# Antibody Fv variants against a DUF3024 protein

The target was a DUF3024 domain-containing protein from Paenibacillaceae.

Target sequence: MDPFTIRRLGKLLDGYIDLKVPREVRASVRLKYAWDGDRLTLSEERPDYGSRQWTRTAIAQFRLERGIWSVYALDDDGEWSLVPSITPCPDFERQLERVELDREGVFWTSPALIN

Starting Fv, numbered sequentially along each chain: VH: EVQLVQSGAEVKKPGSSVKVSCKASGYKFRSYSISWVRQAPGQGLEWMGVISPLFGKTNYAQKFQGRVTITADESTSTAYMELSSLRSEDTAVYYCARSELFLPDALEYWGQGTLVTVSS VL: NFMLTQPHSVSESPGKTVTISCTRSSGSIGDDDVQWYQQRPGSAPTTVIYEDDERPSGVPDRFSGSIDSSSNSASLTISGLKTEDEADYYCQSRDSSTRYLVFGGGTKLTVL

Backbone model:
Amino acid sequence: MDPFTIRRLGKLLDGYIDLKVPREVRASVRLKYAWDGDRLTLSEERPDYGSRQWTRTAIAQFRLERGIWSVYALDDDGEWSLVPSITPCPDFERQLERVELDREGVFWTSPALIN
Amino acid sequence: EVQLVQSGAEVKKPGSSVKVSCKASGYKFRSYSISWVRQAPGQGLEWMGVISPLFGKTNYAQKFQGRVTITADESTSTAYMELSSLRSEDTAVYYCARSELFLPDALEYWGQGTLVTVSS
Amino acid sequence: NFMLTQPHSVSESPGKTVTISCTRSSGSIGDDDVQWYQQRPGSAPTTVIYEDDERPSGVPDRFSGSIDSSSNSASLTISGLKTEDEADYYCQSRDSSTRYLVFGGGTKLTVL
Repeated sequence: MDPFTIRRLGKLLDGYIDLKVPREVRASVRLKYAWDGDRLTLSEERPDYGSRQWTRTAIAQFRLERGIWSVYALDDDGEWSLVPSITPCPDFERQLERVELDREGVFWTSPALIN
Repeated sequence: EVQLVQSGAEVKKPGSSVKVSCKASGYKFRSYSISWVRQAPGQGLEWMGVISPLFGKTNYAQKFQGRVTITADESTSTAYMELSSLRSEDTAVYYCARSELFLPDALEYWGQGTLVTVSS
Repeated sequence: NFMLTQPHSVSESPGKTVTISCTRSSGSIGDDDVQWYQQRPGSAPTTVIYEDDERPSGVPDRFSGSIDSSSNSASLTISGLKTEDEADYYCQSRDSSTRYLVFGGGTKLTVL
């Protein structure tokens, strides 16, 4: 992934997170993303007050191959599986919109992030 | 082809309200944000606020907070801007404009504008 | 919160080049993308530059945008001026802290 693309997608993701997570709840829940090569993982974090650390739970993974973004969710076994209702496409913003819509209910399984 | 078609001109008295519509076509309505921008006669462009239809969330310029309400109806692909407690200085052309859903920096497509005249 | 300041008017002859400045009052001009809009009399604005230097489809390549960090400003440059370029031009950026769109005051371009 070239640095120019990483920076541009970072601005887009920051905009999404700003809309998704109201400022007043950010002491108890936050969204983060991390790159690993051509893979982008969106994660939810919550405080674990017993350990005084944030606990991370992966939500979605976006994988880029030949200019096409595929979207993965964790299945019941904790393995990444391609989401059938989300057709791979070159438009990352559309893929992120589809994760937000979550038509199959596979990304936002915790009640913690309420619009 | 992307189009934003606004409702017709209005003449209003001070203290009343106006509601301007913006009907979108040529794209999936929930996939983009809609901003409202006004322009008083002979003056510059002034941003009023934005709605993100996917989230149903709005952000209003401080100057209009408490007087402006922006709404969206996905079933009709129509955005609305309502401005209350009208004053003569609210006389302006009101534009709707489309921006990207998550990063609404640029206003790429504009409606034709709606003249609202506030006079006694 | 920041302001964007433009000259009130500029003029130049057909065939020449004009540059319209847009100076940001606080924070860095490079922190937030700059857009430029053209507005002819009686018409809605149209976008001529977005993301600092990108042109929408249909906008001639004689329109260009640039950023100068040292003067904390953006510029719209129009080369090969035509009489149809006579219009008002607005720069615009987004204040990420408030999520407001901020417009410059506008510049009237006269082609003499």

All structures and binding outcomes here were computed by a prediction model, not measured.

## Heavy CDR-H1 and CDR-H3

The first design combined heavy K28->T + R30->Y. K28 had no steady target contact, while R30 formed a salt bridge with target E97, touched target L101 and lay near the positive target R103. The pair was predicted to stabilize the complex and became the running best. Y30 rested against target E97 and L101 and hydrogen-bonded to R103. Relief of charge repulsion may have helped, but neither change was tested alone.

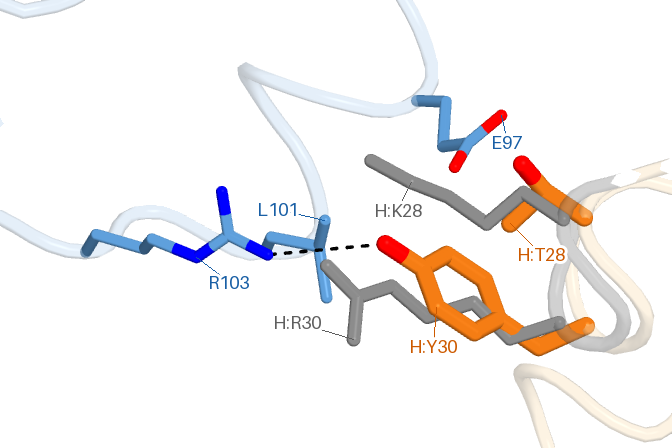
Heavy K28->T + R30->Y with target E97, L101 and R103, showing old side chains in gray, new ones in orange and target residues in blue. In every panel, a dashed line is a polar contact in that particular model; the text goes by what most predictions agree on, which may be fewer bonds.

Heavy L103->V shortened a side chain that lay against target K11 and L12. The complex was predicted to be more stable, and the change was carried forward. Valine kept both contacts and heavy D105 gained a salt bridge to target K11, although the loop lost two backbone hydrogen bonds to target E93. The smaller residue may have let the loop settle differently.

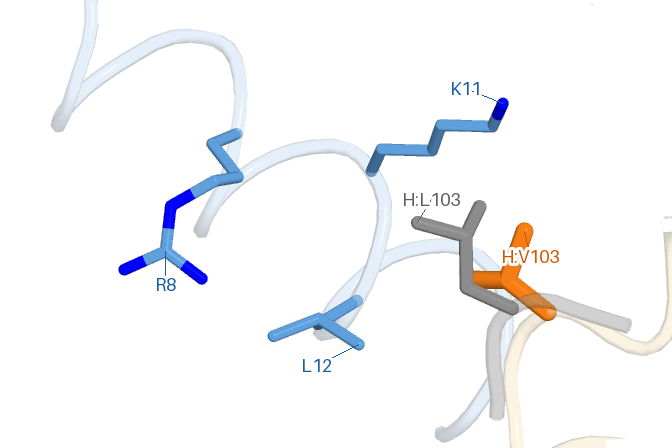
Heavy L103->V beside target R8, K11 and L12.

Heavy S31->G replaced a serine that hydrogen-bonded to target E97. This was predicted to destabilize the complex, so serine stayed. The glycine backbone bonded to target R94, which heavy Y32 now also touched, but these contacts apparently did not make up for the bond to E97.

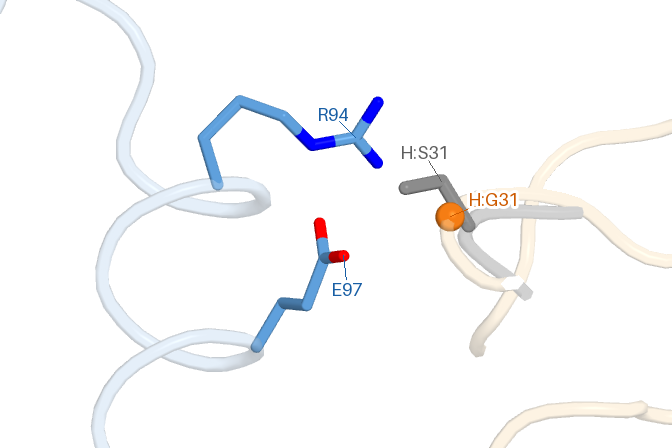
Heavy S31->G near target R94 and E97.

## CDR-H3 against the target helices

In heavy L101->N + F102->N, the leucine had only grazed target L19 and E93, whereas the phenylalanine sat against target G15, Y16, L19, E93 and L96. Strong destabilization was predicted, and the design was dropped. The Fv could not be placed reliably. Losing the ring from a largely nonpolar patch was a plausible cause, though the two changes were not separated.

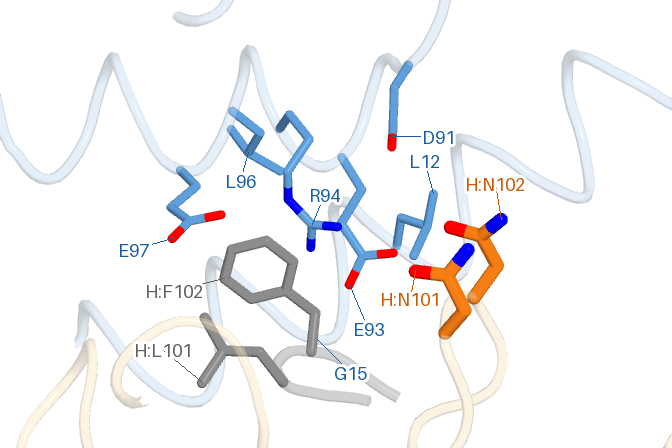
Heavy L101->N + F102->N laid onto the earlier pose, with target L12, G15, E93 and L96.

Heavy L101->I altered only the leucine that brushed target L19 and E93. Predicted stability was essentially unchanged, and leucine was retained. Isoleucine made the same marginal contacts, suggesting that either shape fitted. Elsewhere, heavy Y30 gained a hydrogen bond to target E97, while heavy S52 and D105 lost their contacts with target L19 and K11, respectively.

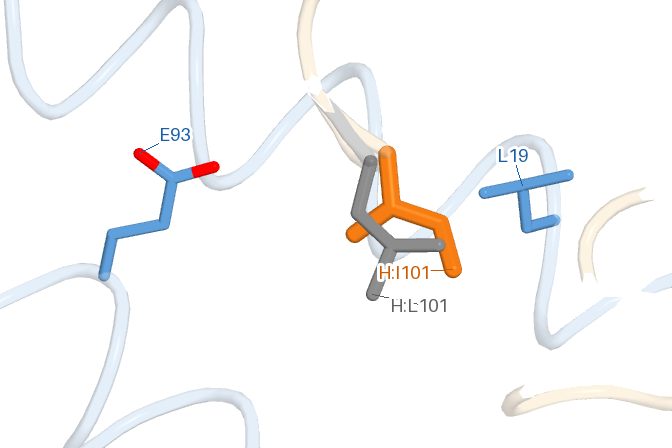
Heavy L101->I next to target L19 and E93.

Heavy L101->S + D105->S replaced that same lightly engaged leucine and the aspartate paired with target K11. Together they were predicted to destabilize the complex severely and were not kept. No dependable pose emerged to explain why. Loss of the salt bridge or of the loop's internal support could have contributed.

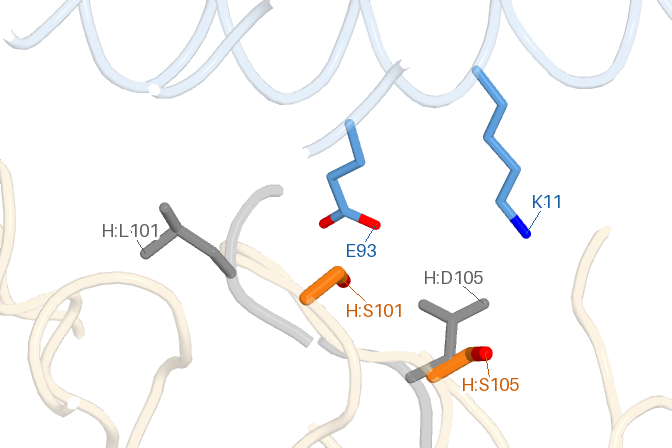
Heavy L101->S + D105->S superimposed on the earlier pose, with target K11 and E93.

## Heavy loops around target E97 and L19

The next design carried heavy Y30->R + V103->I. The tyrosine had leaned on target E97 and L101, and the valine on target K11 and L12. The prediction showed little change in stability, so the running best stood. R30 recovered its salt bridge to target E97 but again approached target R103, effects that may have offset each other. I103 kept valine's contacts.

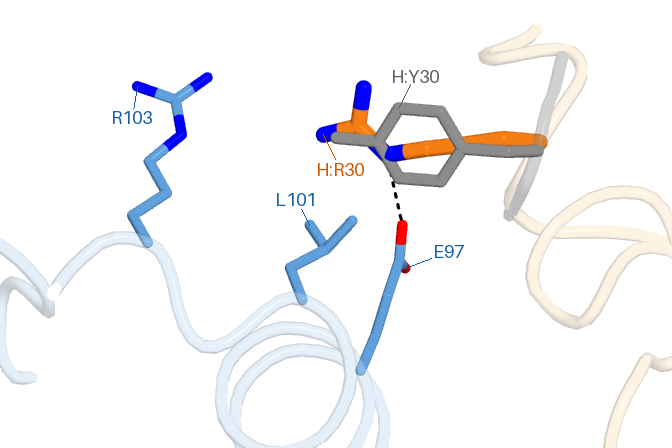
Heavy Y30->R with target E97, L101 and R103.

Heavy Y30->R + S52->F replaced the same tyrosine along with a serine touching target L19. This combination was predicted to stabilize the complex and became the running best. R30 again paired with target E97, and F52 lay against target L19. Light S96 and R99 gained contacts with target R23, while heavy D105 lost its salt bridge. Better burial of L19 by the ring was a likely contributor, although F52 was never tested alone.

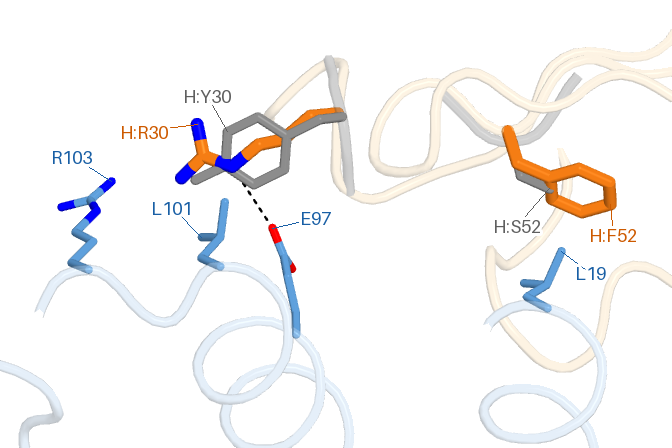
Heavy Y30->R + S52->F with target L19, E97, L101 and R103.

Heavy F55->L + D105->P changed a ring that contacted target Y16, L19, K20 and E100, and an aspartate that now had no steady partner. The predicted result was a far less stable complex, and both changes were discarded. The pose was too uncertain to read contacts from. Leucine may have covered the patch poorly, proline may have distorted CDR-H3, or both.

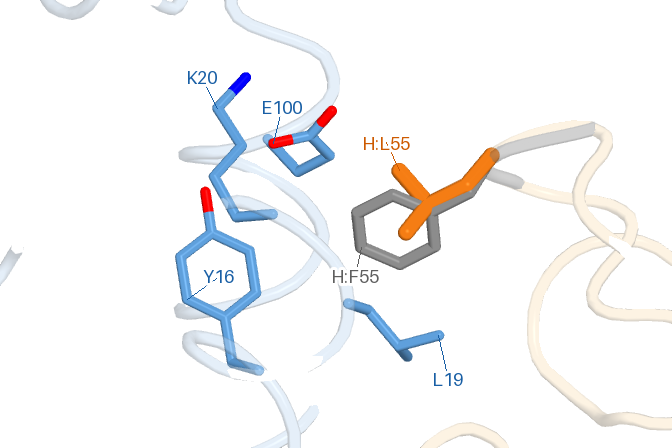
Heavy F55->L laid onto the earlier pose, with target Y16, L19, K20 and E100.

Heavy F102->D put a carboxylate in place of the ring nestled among target L12, G15, Y16, L19, E93 and L96. It was predicted to destabilize the complex, so phenylalanine remained. The Fv adopted a different pose, in which D102 only skimmed target T87. A negative charge probably suited neither the nonpolar patch nor the nearby target E93.

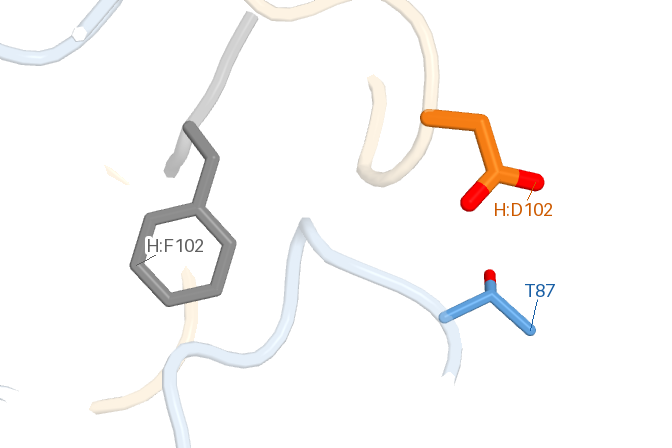
Heavy F102->D near target T87, with the old binder laid onto the new pose.

## Around target K11, D18 and R23

Heavy V103->D + light R99->E introduced two acidic residues. The valine had touched target K11 and L12. The arginine had formed a salt bridge with target D18 and rested on R23, despite the positive charges of target R23 and R26. Predicted stability fell, and the pair was set aside. Heavy D103 and D105 both formed salt bridges with target K11, but light E99 had no steady contact, and light S96 and S97 lost their backbone bonds to target R23. The light-chain losses may have outweighed the new charge pairs.

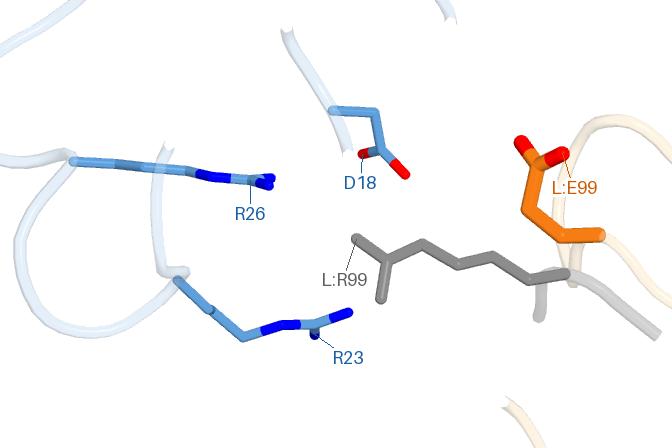
Light R99->E with target D18, R23 and R26.

Light S97->Q lengthened a residue whose backbone hydrogen-bonded to target R23. It was predicted neither to stabilize nor to destabilize the complex appreciably, and was not adopted. Glutamine kept the bond, as seemed reasonable for a contact made through the main chain.

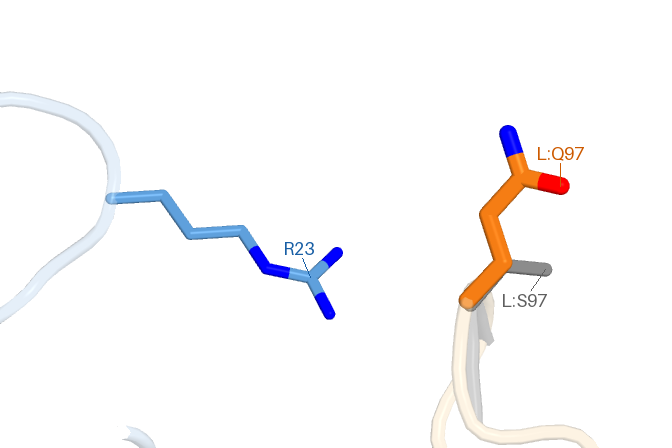
Light S97->Q beside target R23.

## Heavy loops over target Y16 and L19

Heavy K57->V removed a lysine that hydrogen-bonded to the backbone of target L19. Predicted stability stayed about level, leaving the running best in place. Valine scarcely reached L19, which suggested that the lysine's bond added little.

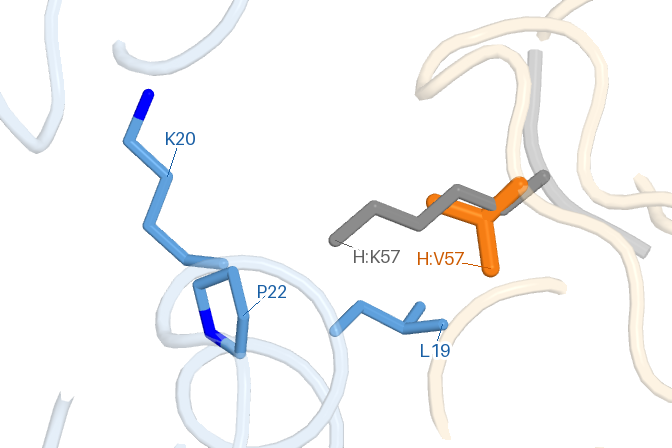
Heavy K57->V near target L19, K20 and P22.

Heavy F55->Q substituted a polar amide for the ring spanning target Y16, L19, K20 and E100. The change was predicted to destabilize the complex and was rejected. Glutamine still reached L19 and E100 but lost Y16 and K20, so a broad nonpolar face was probably needed to cover this patch.

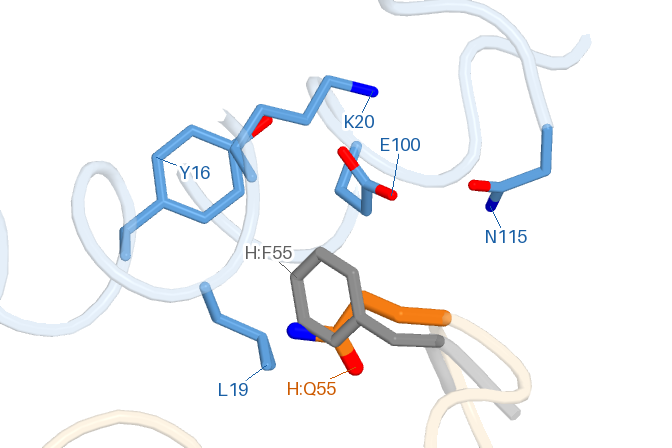
Heavy F55->Q with target Y16, L19, K20 and E100.

Heavy F102->Y added a hydroxyl to the ring seated against target L12, G15, Y16, L19, E93 and L96. The complex was predicted to be about as stable as before, and phenylalanine was kept. Tyrosine touched the same residues, consistent with the aromatic ring being the important feature.

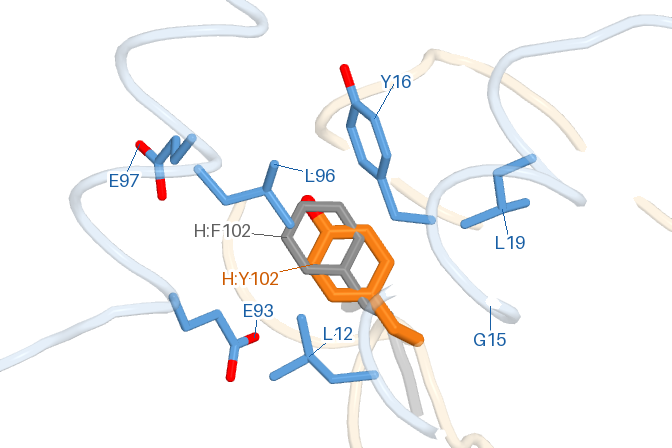
Heavy F102->Y among target L12, G15, Y16, L19, E93 and L96.

Heavy K57->L exchanged the lysine bonded to the target L19 backbone for a leucine. Its predicted effect on stability was neutral, and it was not carried forward. Leucine made a nonpolar contact with L19 instead of the hydrogen bond. As with valine, the position appeared tolerant.

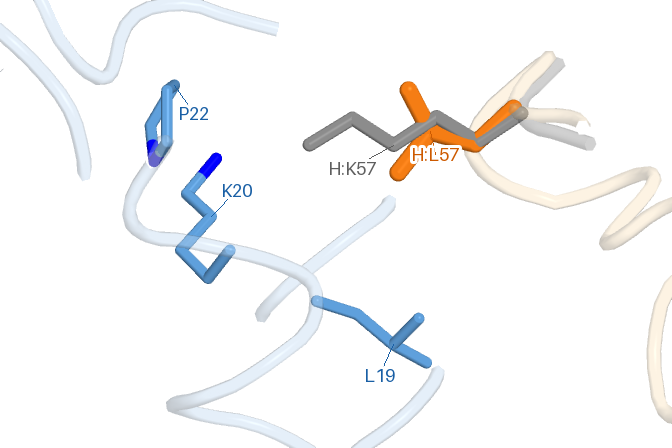
Heavy K57->L near target L19, K20 and P22.

## The whole interface

The best design overall carried heavy K28->T + S52->F + L103->V, with heavy position 30 back at arginine. It was predicted to form a far more stable complex than the starting Fv.

Its sequence: VH: EVQLVQSGAEVKKPGSSVKVSCKASGYTFRSYSISWVRQAPGQGLEWMGVIFPLFGKTNYAQKFQGRVTITADESTSTAYMELSSLRSEDTAVYYCARSELFVPDALEYWGQGTLVTVSS VL: NFMLTQPHSVSESPGKTVTISCTRSSGSIGDDDVQWYQQRPGSAPTTVIYEDDERPSGVPDRFSGSIDSSSNSASLTISGLKTEDEADYYCQSRDSSTRYLVFGGGTKLTVL

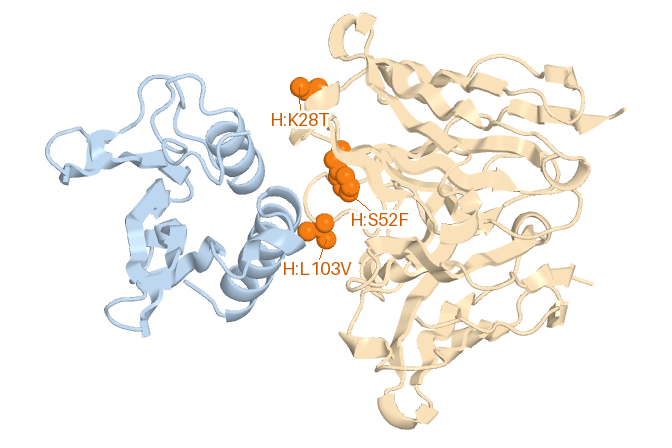
The whole final complex, with the target in pale blue, the binder in pale orange and side chains that differ from the start as orange spheres.

The predictions favored aromatic cover of the helical surface around target Y16 and L19: phenylalanine or tyrosine at heavy 102, and phenylalanine at heavy 55 and probably 52. They preferred valine to leucine at heavy 103, against target K11 and L12, and serine to glycine at heavy 31, beside target E97. The favored design also paired light D33 with target K11 and light R99 with target D18, and held target R23 through the CDR-L3 backbone.

Heavy 57 and light 97 tolerated the alternatives tried, heavy 101 accepted leucine or isoleucine, and heavy 30 showed no clear preference between arginine and tyrosine. The predictions argued against replacing the rings at heavy 55 and 102 with smaller polar or charged residues. Polar residues at heavy 101, serine or proline at heavy 105, leucine at heavy 55, and acids at heavy 103 and light 99 also warranted caution, though each was seen only alongside another change.